User: How can a small helical binder hold a surface that mixes greasy aromatic rings with charged side chains, burying the rings without stranding the charges? The target is a polymerase beta nucleotidyltransferase domain-containing protein from Chloroflexota.

Target sequence: MLENFADFPSAEQLEPLARKFGLRLIVLFGSTARGVMNRESDIDLGVLSEKPLSLVQRRRLWSALSAFFPADVDLTMLDHADPLVSYQVASEGVILFETIPFAWETWKSYAVRRYWDTHKFRESQSAYLTRRAEELRHVALE

Starting minibinder: MDYEELREHAREAMKYSPPEIKPLYQELDRLFAEAARNGASPELDRRIRRTFRAIEEGYARLAR

Predicted complex (target, then binder):
Amino acid sequence: MLENFADFPSAEQLEPLARKFGLRLIVLFGSTARGVMNRESDIDLGVLSEKPLSLVQRRRLWSALSAFFPADVDLTMLDHADPLVSYQVASEGVILFETIPFAWETWKSYAVRRYWDTHKFRESQSAYLTRRAEELRHVALE
Amino acid sequence: MDYEELREHAREAMKYSPPEIKPLYQELDRLFAEAARNGASPELDRRIRRTFRAIEEGYARLAR
């Protein structure tokens, strides 16, 4: 097997692009991050921005990122990803760029907590988790 | 690097975490305070990363 990330950009190469678009994280996930590849696999990238990106900015970001990778890029905005997608990224993601130390770990801990809050099964903790989820939903609305 | 932002995040997350996880966020806050006082080091960074991993593993167990 070829070195999985030999043809991928370094964090230093990504930094000017990340600064231009105000990105906090660039994360590889999906089949490529798991090391499962076929010739039709897209490269799944998750990005977290400091501020919401407009549709025009997202298209420009996608175009700029695509130039760095050897296959088609499928871009996921982590700001708006649902809890399941966020948990997938947290569970299997490989960090390519972070704007500050521990930005990746900070986001991962949030993603797994959010998953726990929204997908906790009744059989593991019956009434407590229902009450807990309501309290966390109330705080999240604030 | 501004550790106060990381500390605020840890304290907020601790406030809404289950009892099993709260001590881990307390530890993160203490570690970030140490980094702010004494500067970052490879060993302090390692302790911070291990604490984050414990949080992630703790939530994974609770979600099961």

Model: It needs nonpolar side chains against the rings, and polar partners or water near the charges. All structures and binding effects here are computed, and would take experiments to confirm.

The 64-residue binder starts with its three helices gathered around target Phe102, through Leu6, Phe32, Asp45, Ile48, Arg49 and Phe52. Further along, binder Pro18, Tyr59 and Leu62 meet target Trp116. Each step is compared with the baseline, the best design so far.

User: What does A33L do in helix 2?

Model: It is predicted to weaken binding, so Ala33 stays. Neither side chain makes a lasting target contact. Binder Met1 and Leu6 pick up some packing elsewhere, which leaves the loss unexplained.

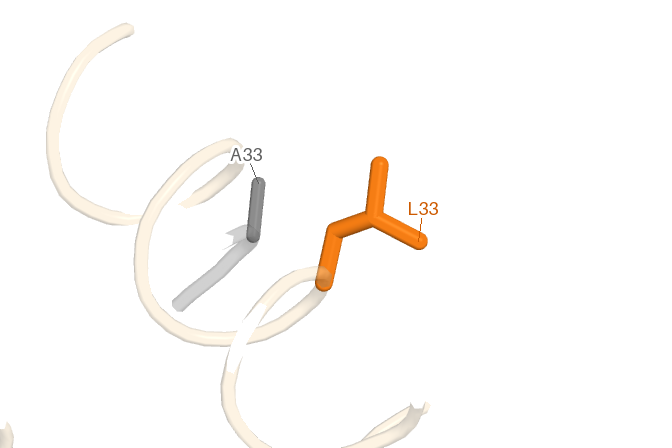
A33L has no target residue near enough to draw; close-ups show the old side chain in gray, the new in orange and target residues in blue. Only one of the repeated predictions is pictured each time, with dashes for its possible hydrogen bonds; the description keeps to bonds found in a majority of the models.

User: What about Y25F with R61F?

Model: The modelled interaction gets weaker, and the pair is dropped. The binder sits differently: Tyr25 hydrogen-bonds to target Ser109, whereas Phe25, lacking the hydroxyl, lies against target Phe121. Binder position 61 has no persistent contact either way. The lost hydrogen bond may matter, but this step cannot separate the mutations.

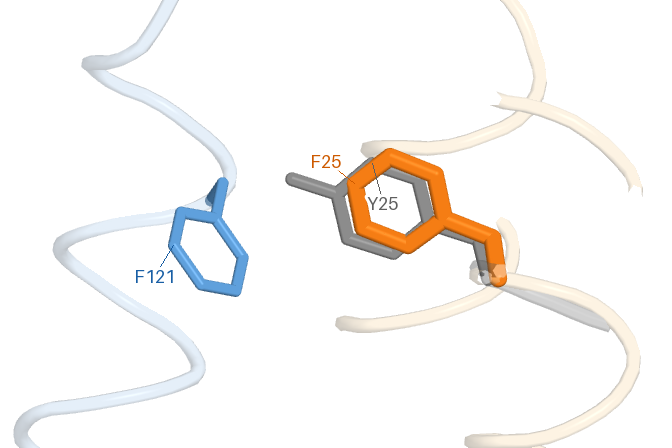
Y25F with target Phe121, the old binder laid onto the new pose.

User: And Y25S alone?

Model: It is computed to be strongly unfavorable, so Tyr25 stays. No reliable bound arrangement emerges. Serine keeps a hydroxyl, but is probably too short to reach target Ser109, and losing the ring may loosen the binder's own packing.

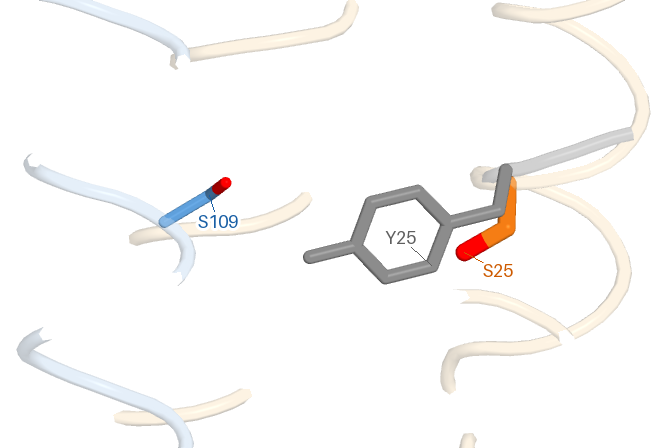
Y25S laid onto the earlier pose, with target Ser109.

User: What happens with A13E in helix 1?

Model: It is predicted to strengthen binding greatly and enters the baseline. Ala13 has no regular partner, while Glu13 rests against target Tyr110 and Arg113 and forms a salt bridge with that arginine. Binder Tyr16 also gains contact with it. A longer polar side chain plausibly spans a gap that alanine leaves open.

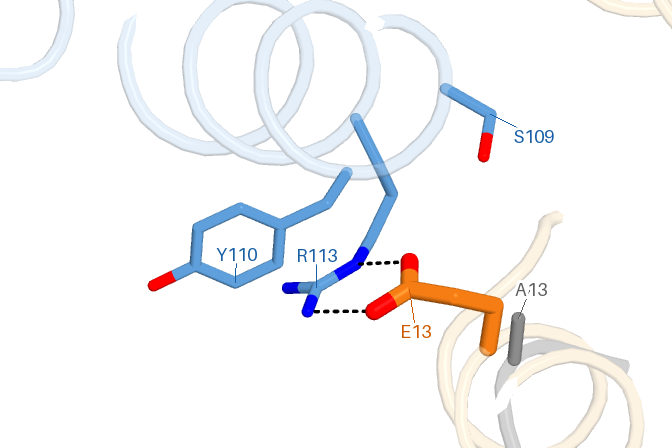
A13E with target Ser109, Tyr110 and Arg113.

User: How do H9A and E56F fare together?

Model: The modelled interaction gets stronger, and both join A13E in the baseline. Ala9 gives up most of His9's contact with target Thr106. In helix 3, Glu56's salt bridge to target Lys108 gives way to a ring nestled among target Tyr87, Ala90, Lys108 and Val112. Binder Ala63 gains target Tyr115, while binder Phe52 and Leu62 lose their packing on target Ser109 and Trp116, respectively. Burying the ring may outweigh the salt bridge, though neither mutation is tested alone.

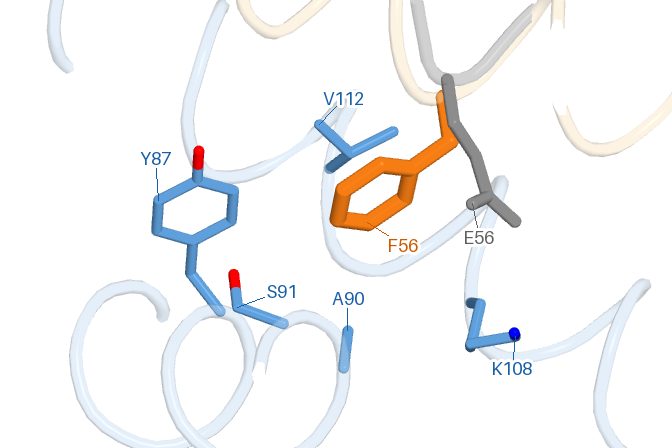
E56F with target Tyr87, Ala90, Ser91, Lys108 and Val112.

User: What about L62F, near the end of helix 3?

Model: It is computed to be unfavorable and is not kept. Leu62 now only grazes target Trp116 and His119. Phe62 does lean on that tryptophan, but binder Phe56 loses target Tyr87 and Ala90, and binder Glu5 approaches the like-charged target Glu50. The local gain seems to cost fit elsewhere.

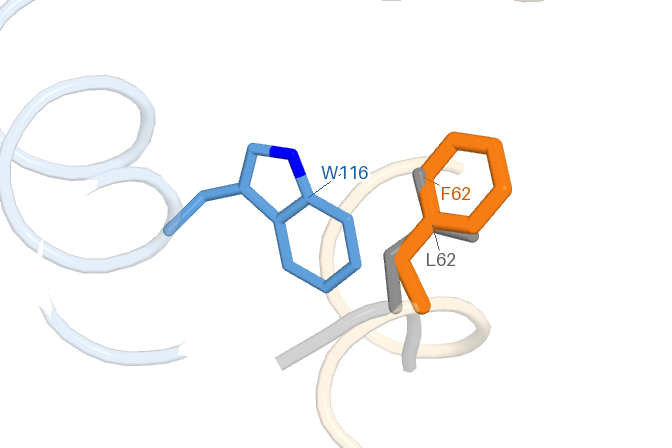
L62F with target Trp116.

User: And D45N, earlier in that helix?

Model: Predicted binding is about the same, so the baseline stands. Both side chains lie against target Phe102, suggesting that this contact does not need the charge.

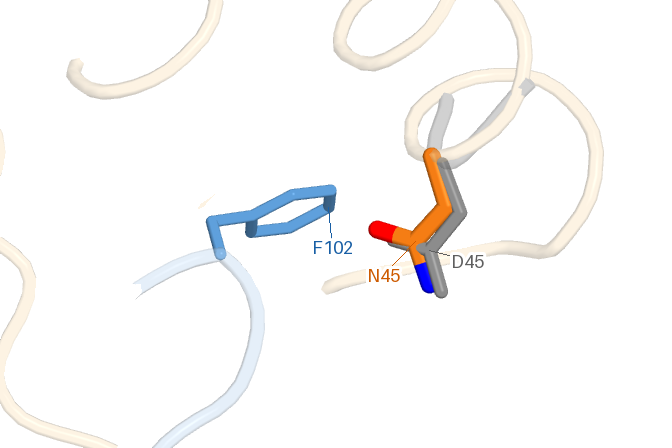
D45N with target Phe102.

User: What does F52I with F56Y do?

Model: This step is predicted to weaken binding sharply and is discarded. In the baseline, Phe52 covers target Phe102, Glu105 and Thr106, and Phe56 occupies the patch by target Ala90. The variant cannot be placed with confidence. Branched isoleucine may cover less surface, or tyrosine's hydroxyl may be awkward to bury.

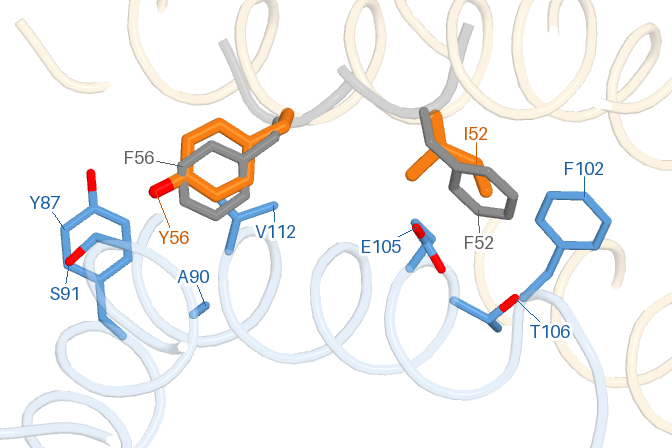
F52I and F56Y with target residues including Tyr87, Ala90, Phe102 and Thr106.

User: And F52L with A63K?

Model: The modelled interaction gets much weaker, leaving the baseline unchanged. No dependable pose remains to inspect. Besides removing the Phe52 ring, this step puts a long, charged side chain where Ala63 tucks against target Tyr115, Trp116 and His119, its backbone hydrogen-bonded to the histidine. Either change could be responsible.

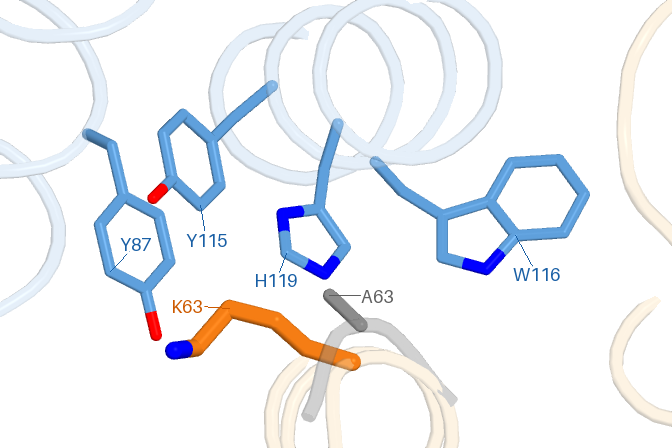
A63K with target Tyr87, Tyr115, Trp116 and His119.

User: What about F32W in helix 2?

Model: It is computed to be roughly neutral, and Phe32 stays. Either ring meets target Phe102. Binder Phe52 regains target Ser109, but binder Glu5 loses its salt bridge to target Arg24, and binder Leu6 loses target Ile100 and Phe102. The larger ring appears to redistribute contacts without net benefit.

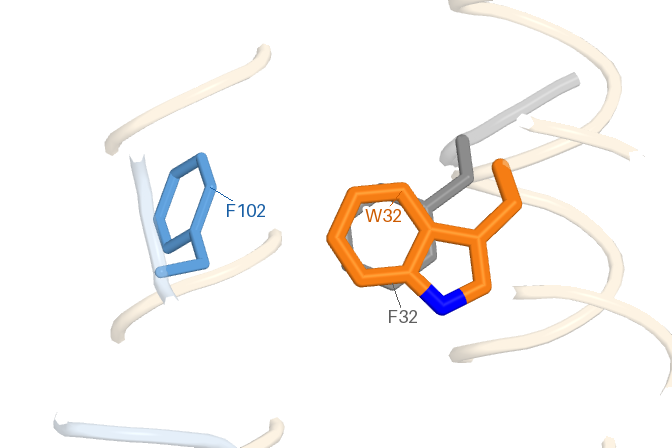
F32W with target Phe102.

User: How does the loop mutation P18M fare?

Model: It is predicted to weaken binding, so proline remains. Pro18 rests on target Trp116, whereas Met18 finds no consistent partner. Binder Phe56 also slips from target Tyr87, Ala90 and Val112 toward Ser109. Proline's rigid ring may both supply a contact and shape the loop.

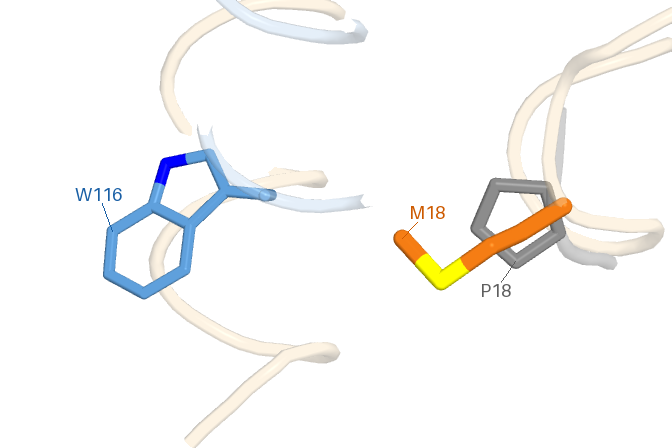
P18M with target Trp116.

User: What does E13Q do?

Model: The modelled interaction is essentially unchanged, and Glu13 stays. Gln13 still touches target Tyr110 and replaces the salt bridge to target Arg113 with a hydrogen bond. This suggests that reach and polar pairing matter more here than a full negative charge.

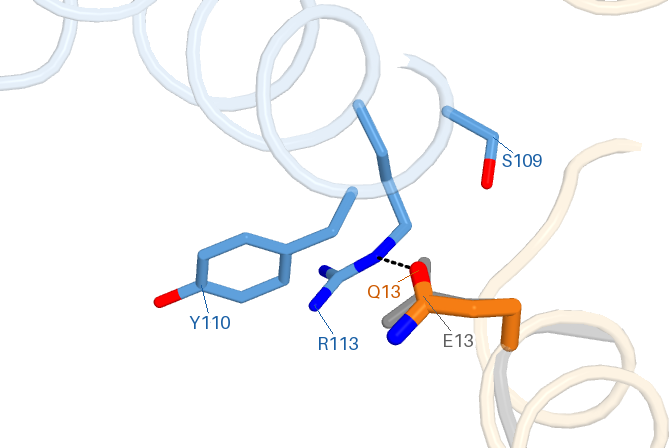
E13Q with target Ser109, Tyr110 and Arg113.

User: And L6S with R64Y?

Model: The pair is computed to be unfavorable and is dropped. Leu6 presses against target Ile100 and Phe102, while Ser6 merely brushes target Ile100 and Pro101. Tyr64 loses Arg64's faint contact with target His119, and binder Ala63 loses target Tyr115 and Trp116. Nonpolar packing suffers at both ends, so the cost cannot be assigned to one mutation.

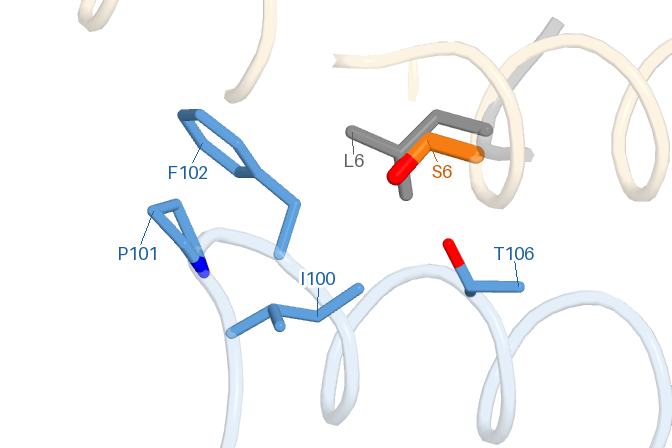
L6S with target Ile100, Pro101, Phe102 and Thr106.

User: What about A9F with R64N?

Model: Predicted binding hardly moves, so neither is carried forward. Both original residues only skim the target. Phe9 lies on target Thr106 and Ser109, and Asn64 hydrogen-bonds to target Tyr87 and Tyr115, while binder Leu6 loses target Ile100. That loss, or the cost of displacing water from polar groups, may offset the gains.

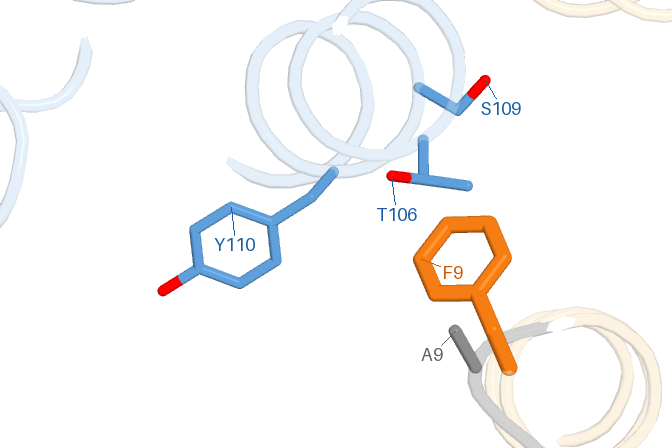
A9F with target Thr106, Ser109 and Tyr110.

User: What happens with E5W in helix 1?

Model: The modelled interaction gets weaker, and Glu5 is retained. Its salt bridge to target Arg24 is exchanged for tryptophan packing against target Arg24, Leu48, Ala103 and Thr106. Despite other added contacts, binder Phe56 loses target Tyr87 and Ala90, and binder Glu13 loses packing on target Arg113. The bulky ring may shift the binder as well as remove a charge pair.

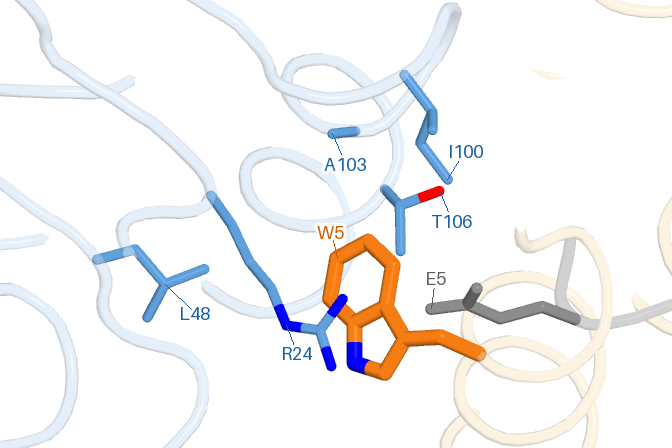
E5W with target Arg24, Leu48, Ile100, Ala103 and Thr106.

User: And A63L with R64Q?

Model: This step is computed to be about neutral, so the baseline holds. Leu63 keeps alanine's packing partners and adds target Tyr87, but the backbone hydrogen bond to target His119 is no longer seen. Gln64 has no settled contact. Binder Leu62 regains target Trp116, while binder Glu13 loses packing on target Arg113. These changes may simply cancel.

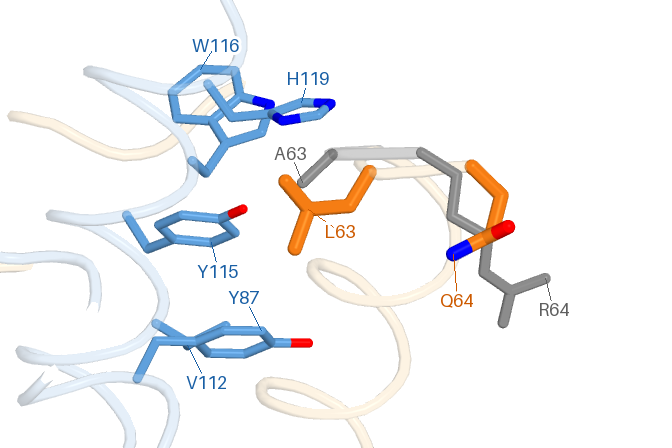
A63L and R64Q with target Tyr87, Val112, Tyr115, Trp116 and His119.

User: What does F52R with F56L do?

Model: It is predicted to weaken binding severely and is not adopted. The binder has no well-defined placement. Arginine brings charge to the spot where Phe52 meets target Phe102, and leucine offers less surface than Phe56 to target Tyr87 and Val112. Either could plausibly unseat helix 3.

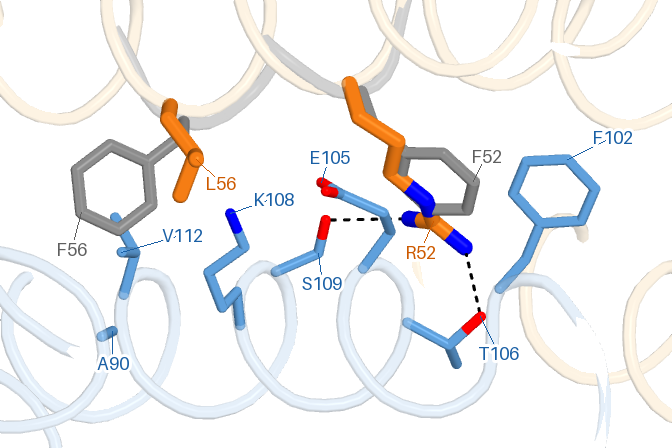
F52R and F56L with target residues including Ala90, Phe102, Glu105 and Val112.

User: Which design comes out best overall?

Model: The baseline carrying H9A, A13E and E56F. It is predicted to bind far more strongly than the start, with a confidently modelled interface.

Final sequence: MDYEELREAAREEMKYSPPEIKPLYQELDRLFAEAARNGASPELDRRIRRTFRAIFEGYARLAR

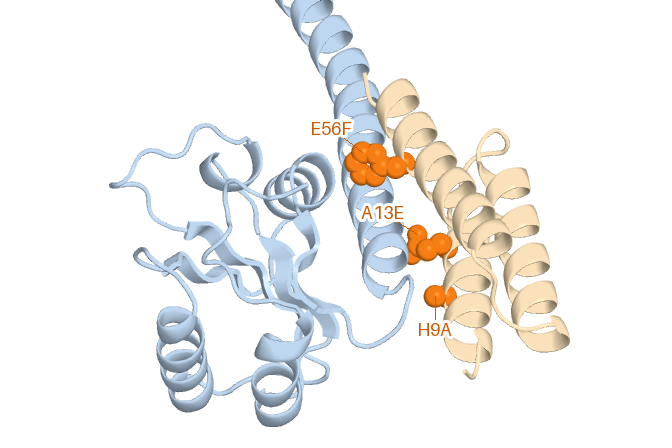
The final complex, with the target pale blue, the binder pale orange and the side chains changed by H9A, A13E and E56F as orange spheres.

User: So what does this target want from a binder?

Model: The predictions favor broad nonpolar packing flanked by polar partners. Binder Leu6, Phe32, Ile48 and Phe52 surround target Phe102. Binder Phe56, introduced alongside Ala9, covers the patch at target Tyr87 and Ala90, and binder Pro18, Tyr59 and Ala63 meet target Trp116.

For polar contacts, they favor glutamate or glutamine at binder position 13 to reach target Arg113, the clearest gain from a single mutation. They also favor keeping binder Glu5 opposite target Arg24 and binder Tyr25 opposite target Ser109. Binder Arg49 pairs with target Glu105, though it is never varied.

They argue against shrinking Tyr25, replacing Pro18 with methionine, or adding bulk at binder positions 5, 33 and 62. Every step replacing Phe52 is computed to be strongly unfavorable, although each includes a second mutation. Extra local contact is no guarantee of better predicted binding, especially when Phe56 is drawn off its patch.